The target is Immunity protein 53 from Lentzea.

Target sequence: MRDDLPETVPSAHRLEAWTTAGDLLGCWDGTEAAAVLELVATFPGEEGMRCFNPGYAIWAYSADGEFLFDLEFCYRCNWVGVREQGQRQRLVPFEPESVPAKELLARFLAFEPSTRD

Starting nanobody (VHH), numbered sequentially along the chain: EVQLLESGGGEVQPGGSLRLSCAASGFTFSVAVMSWYRQAPGKQREWVSTIYHDGDTFYAESVKGRFTISRDNAKNTLYLQMSSLRAEDTAVYYCAKTYGLGIGEDEDNVAYWGQGTLVTVKP

The predicted pose of the binder on its target:
Amino acid sequence: MRDDLPETVPSAHRLEAWTTAGDLLGCWDGTEAAAVLELVATFPGEEGMRCFNPGYAIWAYSADGEFLFDLEFCYRCNWVGVREQGQRQRLVPFEPESVPAKELLARFLAFEPSTRD
Amino acid sequence: EVQLLESGGGEVQPGGSLRLSCAASGFTFSVAVMSWYRQAPGKQREWVSTIYHDGDTFYAESVKGRFTISRDNAKNTLYLQMSSLRAEDTAVYYCAKTYGLGIGEDEDNVAYWGQGTLVTVKP
Repeated sequence: MRDDLPETVPSAHRLEAWTTAGDLLGCWDGTEAAAVLELVATFPGEEGMRCFNPGYAIWAYSADGEFLFDLEFCYRCNWVGVREQGQRQRLVPFEPESVPAKELLARFLAFEPSTRD
Repeated sequence: EVQLLESGGGEVQPGGSLRLSCAASGFTFSVAVMSWYRQAPGKQREWVSTIYHDGDTFYAESVKGRFTISRDNAKNTLYLQMSSLRAEDTAVYYCAKTYGLGIGEDEDNVAYWGQGTLVTVKP
């Protein structure tokens, strides 16, 4: 998946983890943000299904707080929706049962529902 | 129970302007990807414009430069400002919410539709 991620990945400083229902799950900053994006970069993928109904999302911001891109993960449909600022979303296939995809899902599930100040 | 209620349609002369509104309820509006679609008589429904949570906007080529999509998250309201209207803009305009945060310009991703508001541009 690395070549399918936005060129602004190295500029991402903060990641917000969301459910697509609108719940902010938590954040990854600095080196944690880089580690999460490296995990996504290693996703294998061949084909997705004819659906897209993602359950989780990552919103990525620069150190200056500018929105850079979002990623939406449809584990049921085997698609990551990639949308960088100023561009339309595109779908990239991934294998939801792969080791890196399962690790990311575990990180989403490990967050407690809470308001972050 | 998601509700989308469009208003602001009517008759207008060529070159005129209208502003459509869509009052939204039943979901977290501020994170939603919101779109306008339109359907002219006897034609397929077509995508018009989309606005994302970060404020990014996209337009169909046929309306680019003439239409402006916007949102007011405090009022849970989506807008479409239409100017330089032409006869081919005559259609029922629909407010639409996609599944998740997904692709706004693909009708197959639309989870909820409003009932529509009619815009008629006189010849």

All structures here are computer models, and every effect on binding is predicted from them rather than measured.

The first step changes binder Ala32 to Phe in CDR1 and Tyr99 to Arg in CDR3. Ala32 has no consistent contact with the target, while Tyr99 rests against target Asn53. The pair is predicted to be helpful and becomes the running best. Phe32 lies across target Thr20, Ala21 and Gly22, whereas Arg99 only grazes target Thr20 and Asn53. The new ring plausibly covers surface that alanine cannot reach, though either edit could contribute.

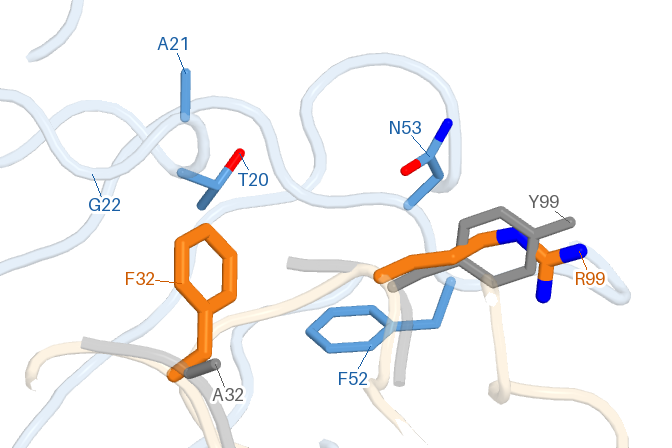
Ala32 to Phe and Tyr99 to Arg, with old side chains in gray, new ones in orange, and target Thr20, Ala21, Gly22, Phe52 and Asn53 in blue. The close-ups each come from a single predicted structure, whose polar contacts are dashed; only those that persist from model to model count as bonds in the text.

Step 2 changes Asp56 to Glu in CDR2 and Leu101 to Asn in CDR3. Asp56 forms a salt bridge with target Arg83 and a hydrogen bond to the target's Gly86 backbone. Leu101 sits against target Thr20 and Trp59, its backbone bonded to target Glu72. The result is a large predicted loss, and neither edit is kept. Glu56 preserves both polar links, while Asn101 leaves Thr20 and Trp59 and bonds to target Asp70. Lost hydrophobic packing is the likelier cause.

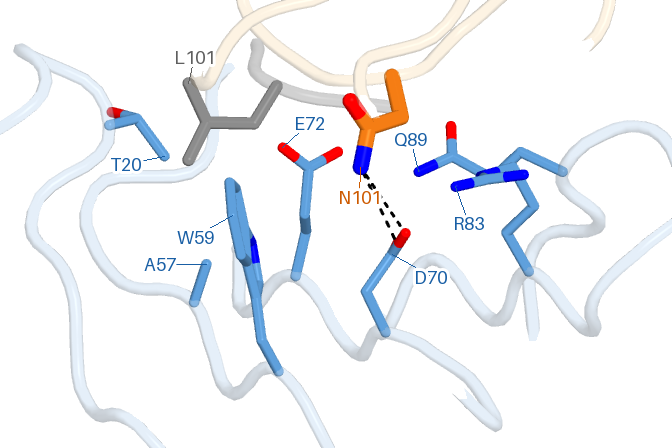
Leu101 to Asn, with target Thr20, Trp59, Asp70 and Glu72.

In step 3, the edit is Ser30 to Arg, at a CDR1 position with no lasting target contact. It is predicted to be harmless but brings no gain, so serine stays. Arg30 merely brushes target Trp18, probably too lightly to matter.

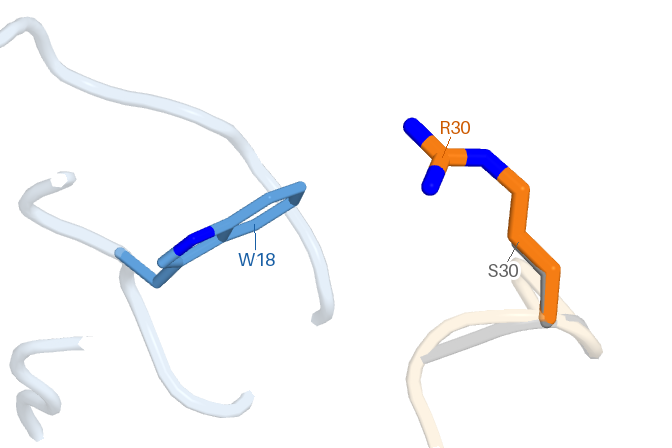
Ser30 to Arg, beside target Trp18.

Step 4 makes two CDR2 edits, His53 to Asn and Asp56 to Ile. His53 lies against target Trp59 and Phe67 and hydrogen-bonds to target Asp70, while Asp56 holds target Arg83 and Gly86. Together they are predicted to be very damaging and are dropped. The variant cannot be placed reliably on the target, so its contacts are unknown. Chemically, asparagine lacks histidine's ring, and isoleucine cannot form a salt bridge.

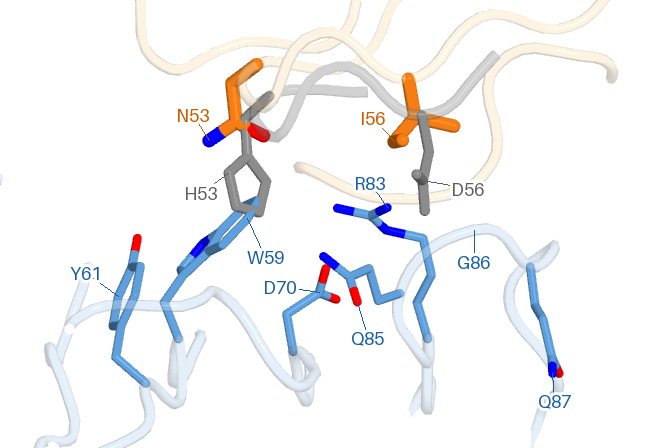
His53 to Asn and Asp56 to Ile, with target Trp59, Asp70, Arg83 and Gly86.

Step 5 shortens two CDR3 side chains, Leu101 to Gly and Glu105 to Asp. The leucine contacts target Thr20 and Trp59, and the glutamate forms a salt bridge with target Arg88. A predicted loss follows, leaving the running best unchanged. Gly101 retains only the backbone bond to target Glu72, and Asp105 scarcely reaches Arg88. Both the missing nonpolar surface and the shorter acid may contribute.

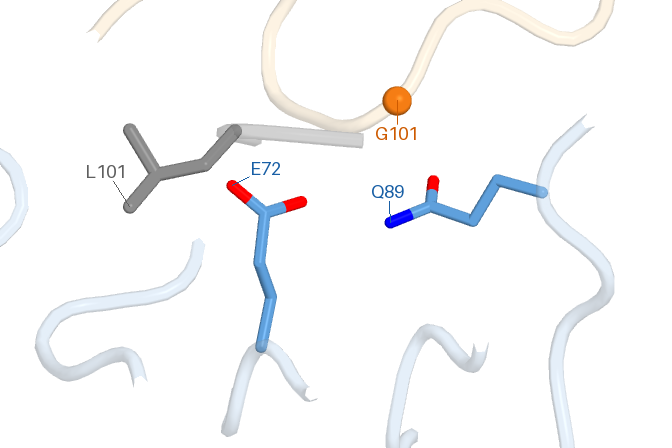
Leu101 to Gly, with the old binder laid onto the new pose near target Glu72 and Gln89.

Step 6 changes Gly102 to Ala and Ile103 to Phe in CDR3. The glycine's backbone bonds to target Glu72, and the isoleucine touches target Phe52, Gln89 and Leu91. The pair is predicted to be tolerated, without benefit, and is not carried forward. Ala102 keeps the bond and adds packing against Glu72, while Phe103 only skims Gln89. Either the effects cancel or the isoleucine's contacts are worth little.

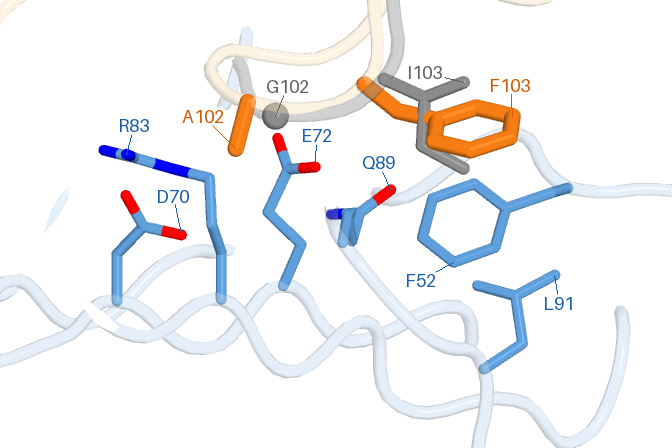
Gly102 to Ala and Ile103 to Phe, with target Phe52, Glu72, Gln89 and Leu91.

In CDR1, step 7 changes Val31 to His and Phe32 to Ala. Val31 nestles against target Trp18 and Trp59, and Phe32 covers target Thr20 through Gly22. This is predicted to destabilize the complex severely, and the running best stands. No dependable binding pose emerges. The starting design has a defined interface with Ala32, which suggests that a bulkier, polar histidine beside the tryptophans adds to the cost of removing the phenyl ring.

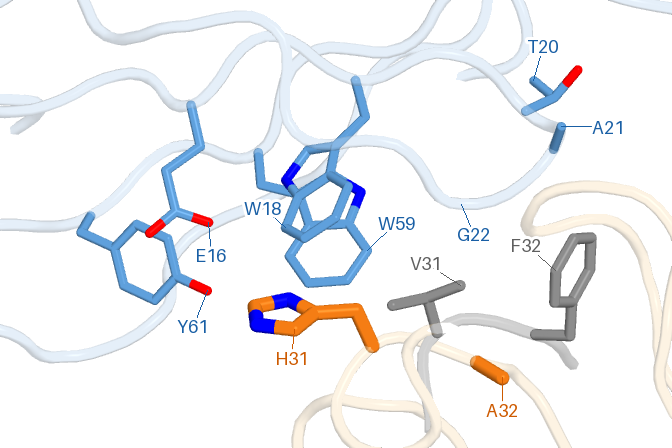
Val31 to His and Phe32 to Ala, with target Trp18, Thr20, Ala21, Gly22 and Trp59.

Step 8 is the single edit Gly102 to Ser, where the glycine offers only its backbone bond to target Glu72. It is predicted to be advantageous and joins the running best. Ser102 keeps that bond and adds one to target Asp70. Nearby, binder Leu101 gains contact with target Trp18, and binder Ile103 trades target Gln89 and Leu91 for Pro54. A small hydroxyl donor appears well suited to this acidic spot, although the neighbors' shifts may help too.

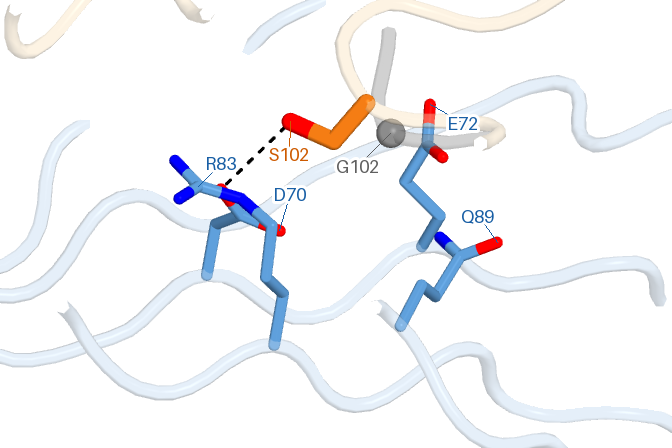
Gly102 to Ser, with target Asp70, Glu72, Arg83 and Gln89.

Step 9 changes Asp56 to Arg. The aspartate pairs with target Arg83, touches target Gln85 and bonds to the target's Gly86 backbone. The edit is predicted to be very harmful and is discarded. Modelling gives no trustworthy placement, but the likely trouble is that a salt bridge gives way to two positive charges facing each other.

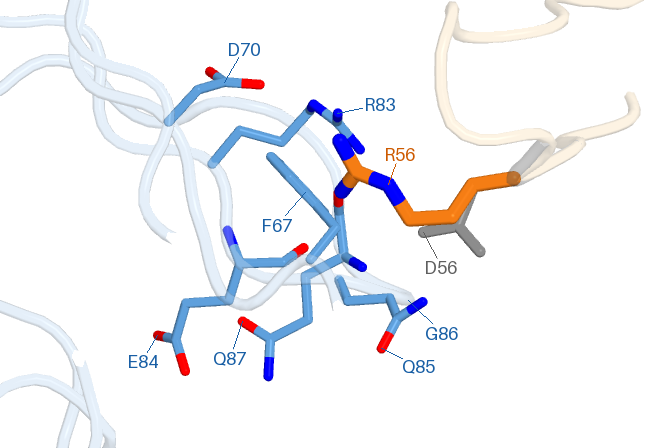
Asp56 to Arg, with the variant laid onto the earlier design's pose near target Arg83, Gln85 and Gly86.

Step 10 combines Val31 to Asn with Glu105 to Val. Val31 meets target Trp18 and Trp59, and Glu105 pairs with target Arg88. The predicted loss is large, so both are set aside. Asn31 still touches the tryptophans and adds a bond to the target's Gly22 backbone, while Val105 hardly meets Arg88. The new bond seems unable to repay the lost salt bridge, the cost of an amide on an aromatic patch, or both.

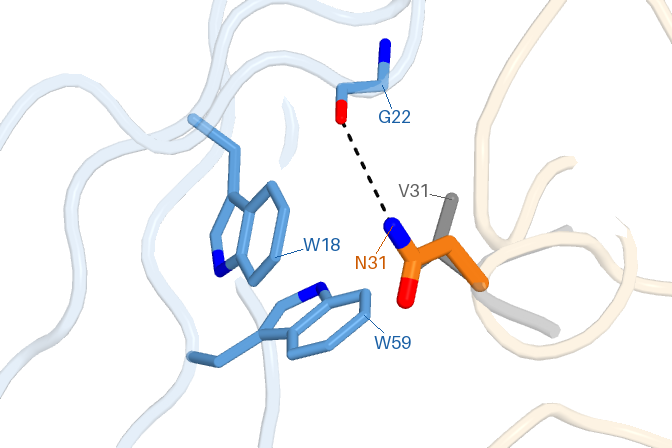
Val31 to Asn, with target Trp18, Gly22 and Trp59.

Step 11 changes Asp54 to Tyr in CDR2, where the aspartate leans on target Phe67 and forms a salt bridge with target Arg83. This is predicted to be highly damaging, and Asp54 stays. Tyr54 touches both residues but has no charge to pair with the arginine. Binder His53 also loses its contact with Phe67 and its bond to target Asp70, so the aspartate may help position its neighbor.

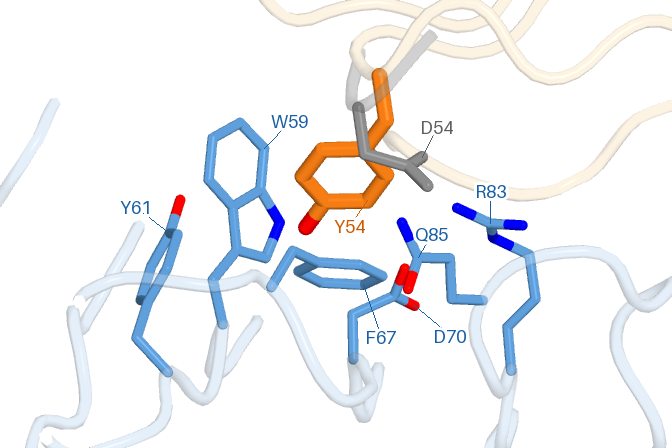
Asp54 to Tyr, with target Phe67, Asp70 and Arg83.

Step 12 pairs Asp54 to Leu with Gly104 to His in CDR3. Asp54 engages target Phe67 and Arg83, while Gly104 has no regular partner. The outcome is a large predicted loss, and the running best holds. His104 gains a backbone bond to target Gln89, but Leu54 keeps only Phe67, and binder His53 loses the same contacts as in step 11. The repeated pattern points to removal of the aspartate.

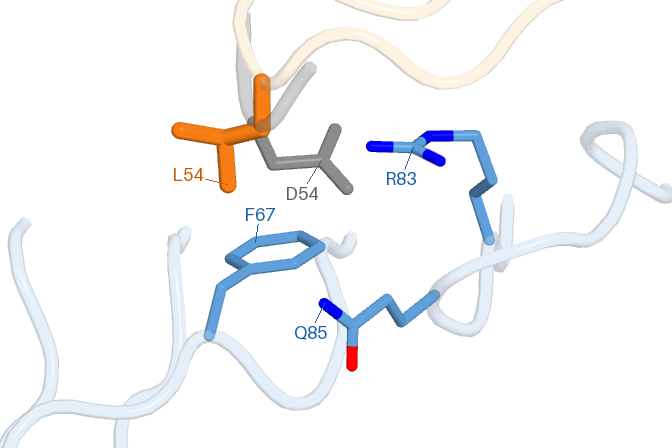
Asp54 to Leu, with target Phe67, Arg83 and Gln85.

Step 13 changes Arg99 to Tyr and Ser102 to Gly, restoring two starting residues. In the running best, Arg99 touches target Asn53 and bonds to the target's Phe52 backbone, while Ser102 bonds to target Asp70 and Glu72. The reversal is predicted to be harmful and is not adopted. Tyr99 keeps only the Asn53 contact, and Gly102 only the Glu72 bond. Given step 8, losing the serine could be explanation enough, which leaves the arginine's worth uncertain.

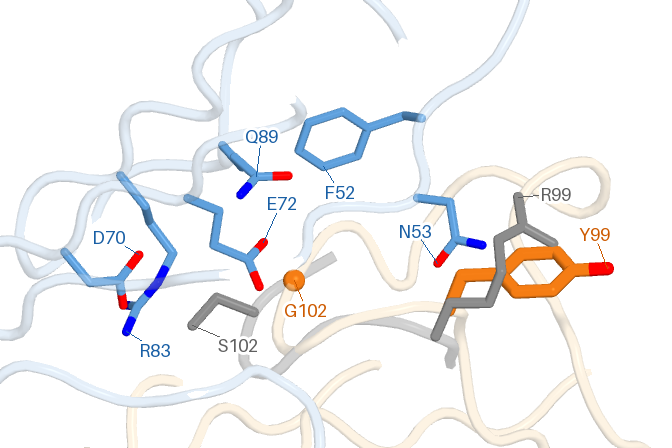
Ser102 to Gly and Arg99 to Tyr, with target Phe52, Asn53, Asp70 and Glu72.

In step 14, the edit is Leu101 to Arg. The leucine's side chain now lies against target Trp18, Thr20 and Trp59. Arginine is predicted to destabilize the complex greatly, so leucine remains. There is no reliable pose to inspect, but a long, charged side chain probably fits this largely nonpolar patch poorly, even with target acids close by.

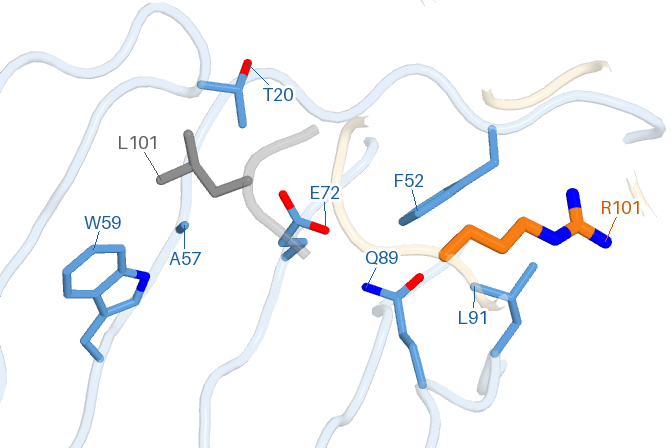
Leu101 to Arg, with the variant laid onto the earlier design's pose near target Thr20, Trp59 and Glu72.

Step 15 changes Phe32 to Leu, replacing a ring that rests on target Ala21 and Gly22. A large predicted loss rules the edit out. Leu32 makes no persistent contact, and binder Leu101 shifts from target Trp18 and Thr20 toward target Asp70 and Glu72. Hydrophobicity alone seems insufficient at position 32, where the ring's reach and flat face probably matter.

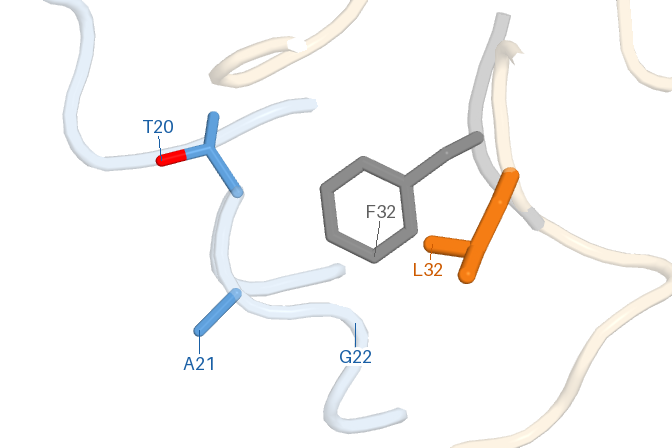
Phe32 to Leu, with target Thr20, Ala21 and Gly22.

Step 16 joins Phe32 to Tyr with Leu101 to Asn. Phe32 contacts target Ala21 and Gly22, and Leu101 contacts target Trp18, Thr20 and Trp59. The combination is predicted to be very harmful and is dropped. Tyr32 bonds to the target backbone from Thr20 to Gly22. Asn101 bonds to target Asp70, while binder Ser102 loses its own bond there. As in step 2, new hydrogen bonds appear not to replace leucine's packing, though the tyrosine may share the blame.

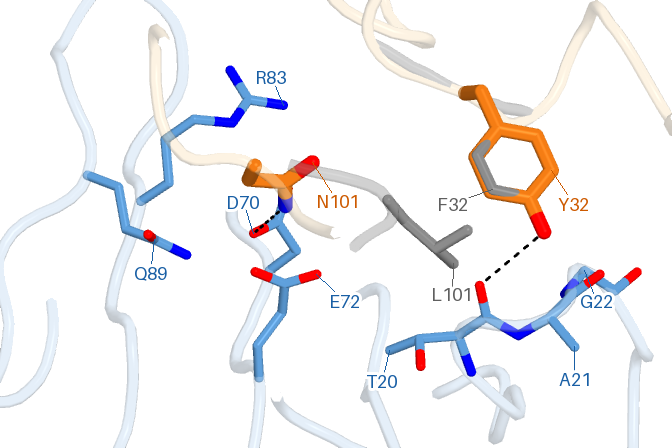
Leu101 to Asn and Phe32 to Tyr, with the old binder laid onto the new pose near target Thr20, Ala21, Gly22, Asp70 and Glu72.

Step 17 changes His53 to Asn and Phe58 to Trp in CDR2. His53 touches target Trp59 and Phe67 and bonds to target Asp70 and Arg83, while Phe58 lines the target loop from Gly86 to Arg88. The edits are predicted to be severely damaging, and neither is kept. The model settles on no convincing pose. Since that also happens in step 4, losing the histidine is suspect, but that edit is never tested alone.

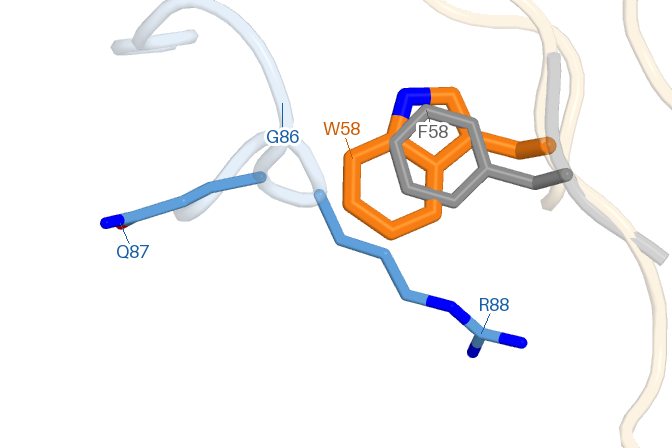
Phe58 to Trp, with target Gly86, Gln87 and Arg88.

Step 18 changes Tyr52 to Phe in CDR2 and Ser102 to Lys. Binder Tyr52 rests against target Arg83, and Ser102 bonds to target Asp70 and Glu72. The predicted loss is large, and the running best is unchanged. With no credible pose, contacts cannot explain the result. Lysine may be too long for a site that accepts glycine, alanine and serine, or the tyrosine's hydroxyl may matter.

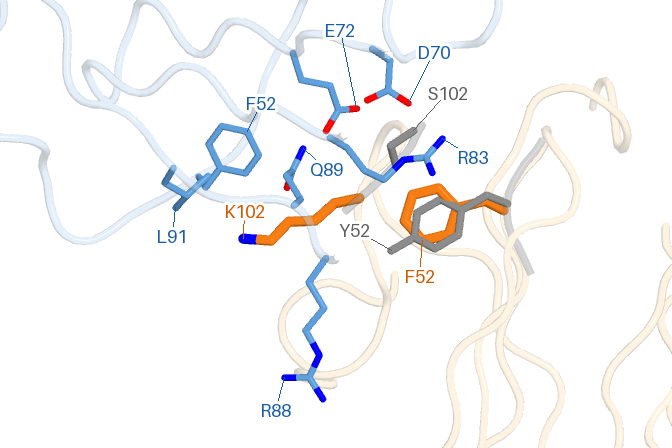
Ser102 to Lys and Tyr52 to Phe, with target Asp70, Glu72 and Arg83.

Step 19 changes Thr98 to Ser and Ile103 to Gly in CDR3. Thr98 has no stable target contact, and Ile103 touches target Phe52 and Pro54. The pair is predicted to stabilize the complex and becomes the running best. Ser98 likewise finds no partner, and Gly103 only brushes target Gln89. The contacts do not account for the gain, though smaller residues might let the loop settle with less strain.

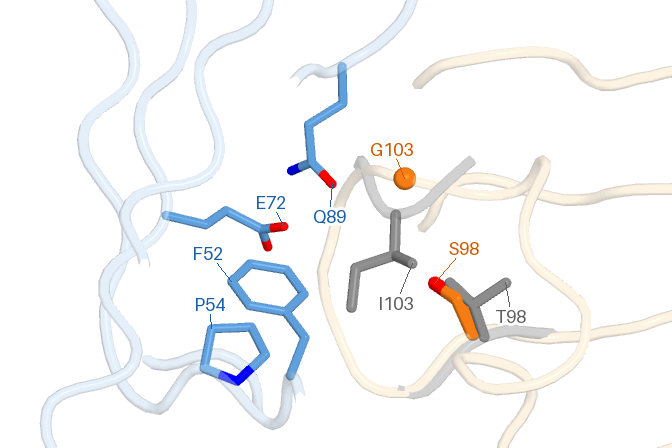
Ile103 to Gly and Thr98 to Ser, with target Phe52, Pro54, Glu72 and Gln89.

The design from step 19 is the best overall, a large predicted gain over the start with a confidently modelled interface. It carries Ala32 to Phe, Thr98 to Ser, Tyr99 to Arg, Gly102 to Ser and Ile103 to Gly.

Final sequence: EVQLLESGGGEVQPGGSLRLSCAASGFTFSVFVMSWYRQAPGKQREWVSTIYHDGDTFYAESVKGRFTISRDNAKNTLYLQMSSLRAEDTAVYYCAKSRGLSGGEDEDNVAYWGQGTLVTVKP

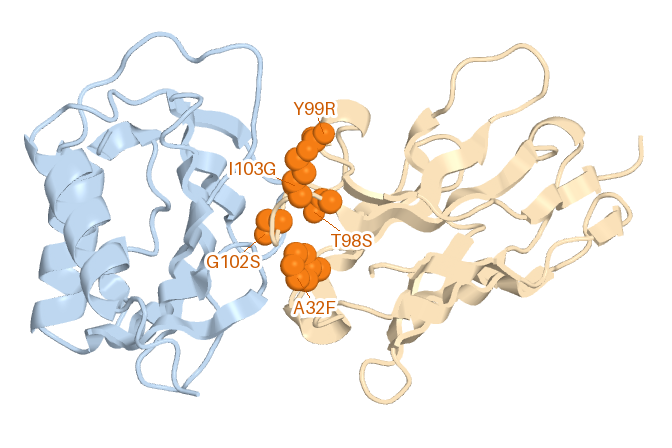
The whole final complex, with the target in pale blue, the binder in pale orange and side chains that differ from the start as orange spheres.

The predictions favor a binder that covers the target's Trp18, Trp59 and Thr20 to Gly22 surface with nonpolar side chains: valine at 31, a phenyl ring at 32 and leucine at 101. Target Asp70 is best met by hydrogen-bonding partners, a small serine at 102 and probably histidine at 53. Target Arg83 calls for acids at binder positions 54 and 56, with binder Tyr52 alongside. Binder Phe58, Glu105 and framework Trp47 meet target Arg88, although none is tested alone and the Glu105 salt bridge is absent from the final model.

Binder positions 30 and 103 appear more forgiving. Elsewhere, the predictions argue against removing or reversing the charges facing target Arg83, giving up the ring at 32, or putting polar or charged side chains at 101 and probably 31, even when the change brings an extra hydrogen bond.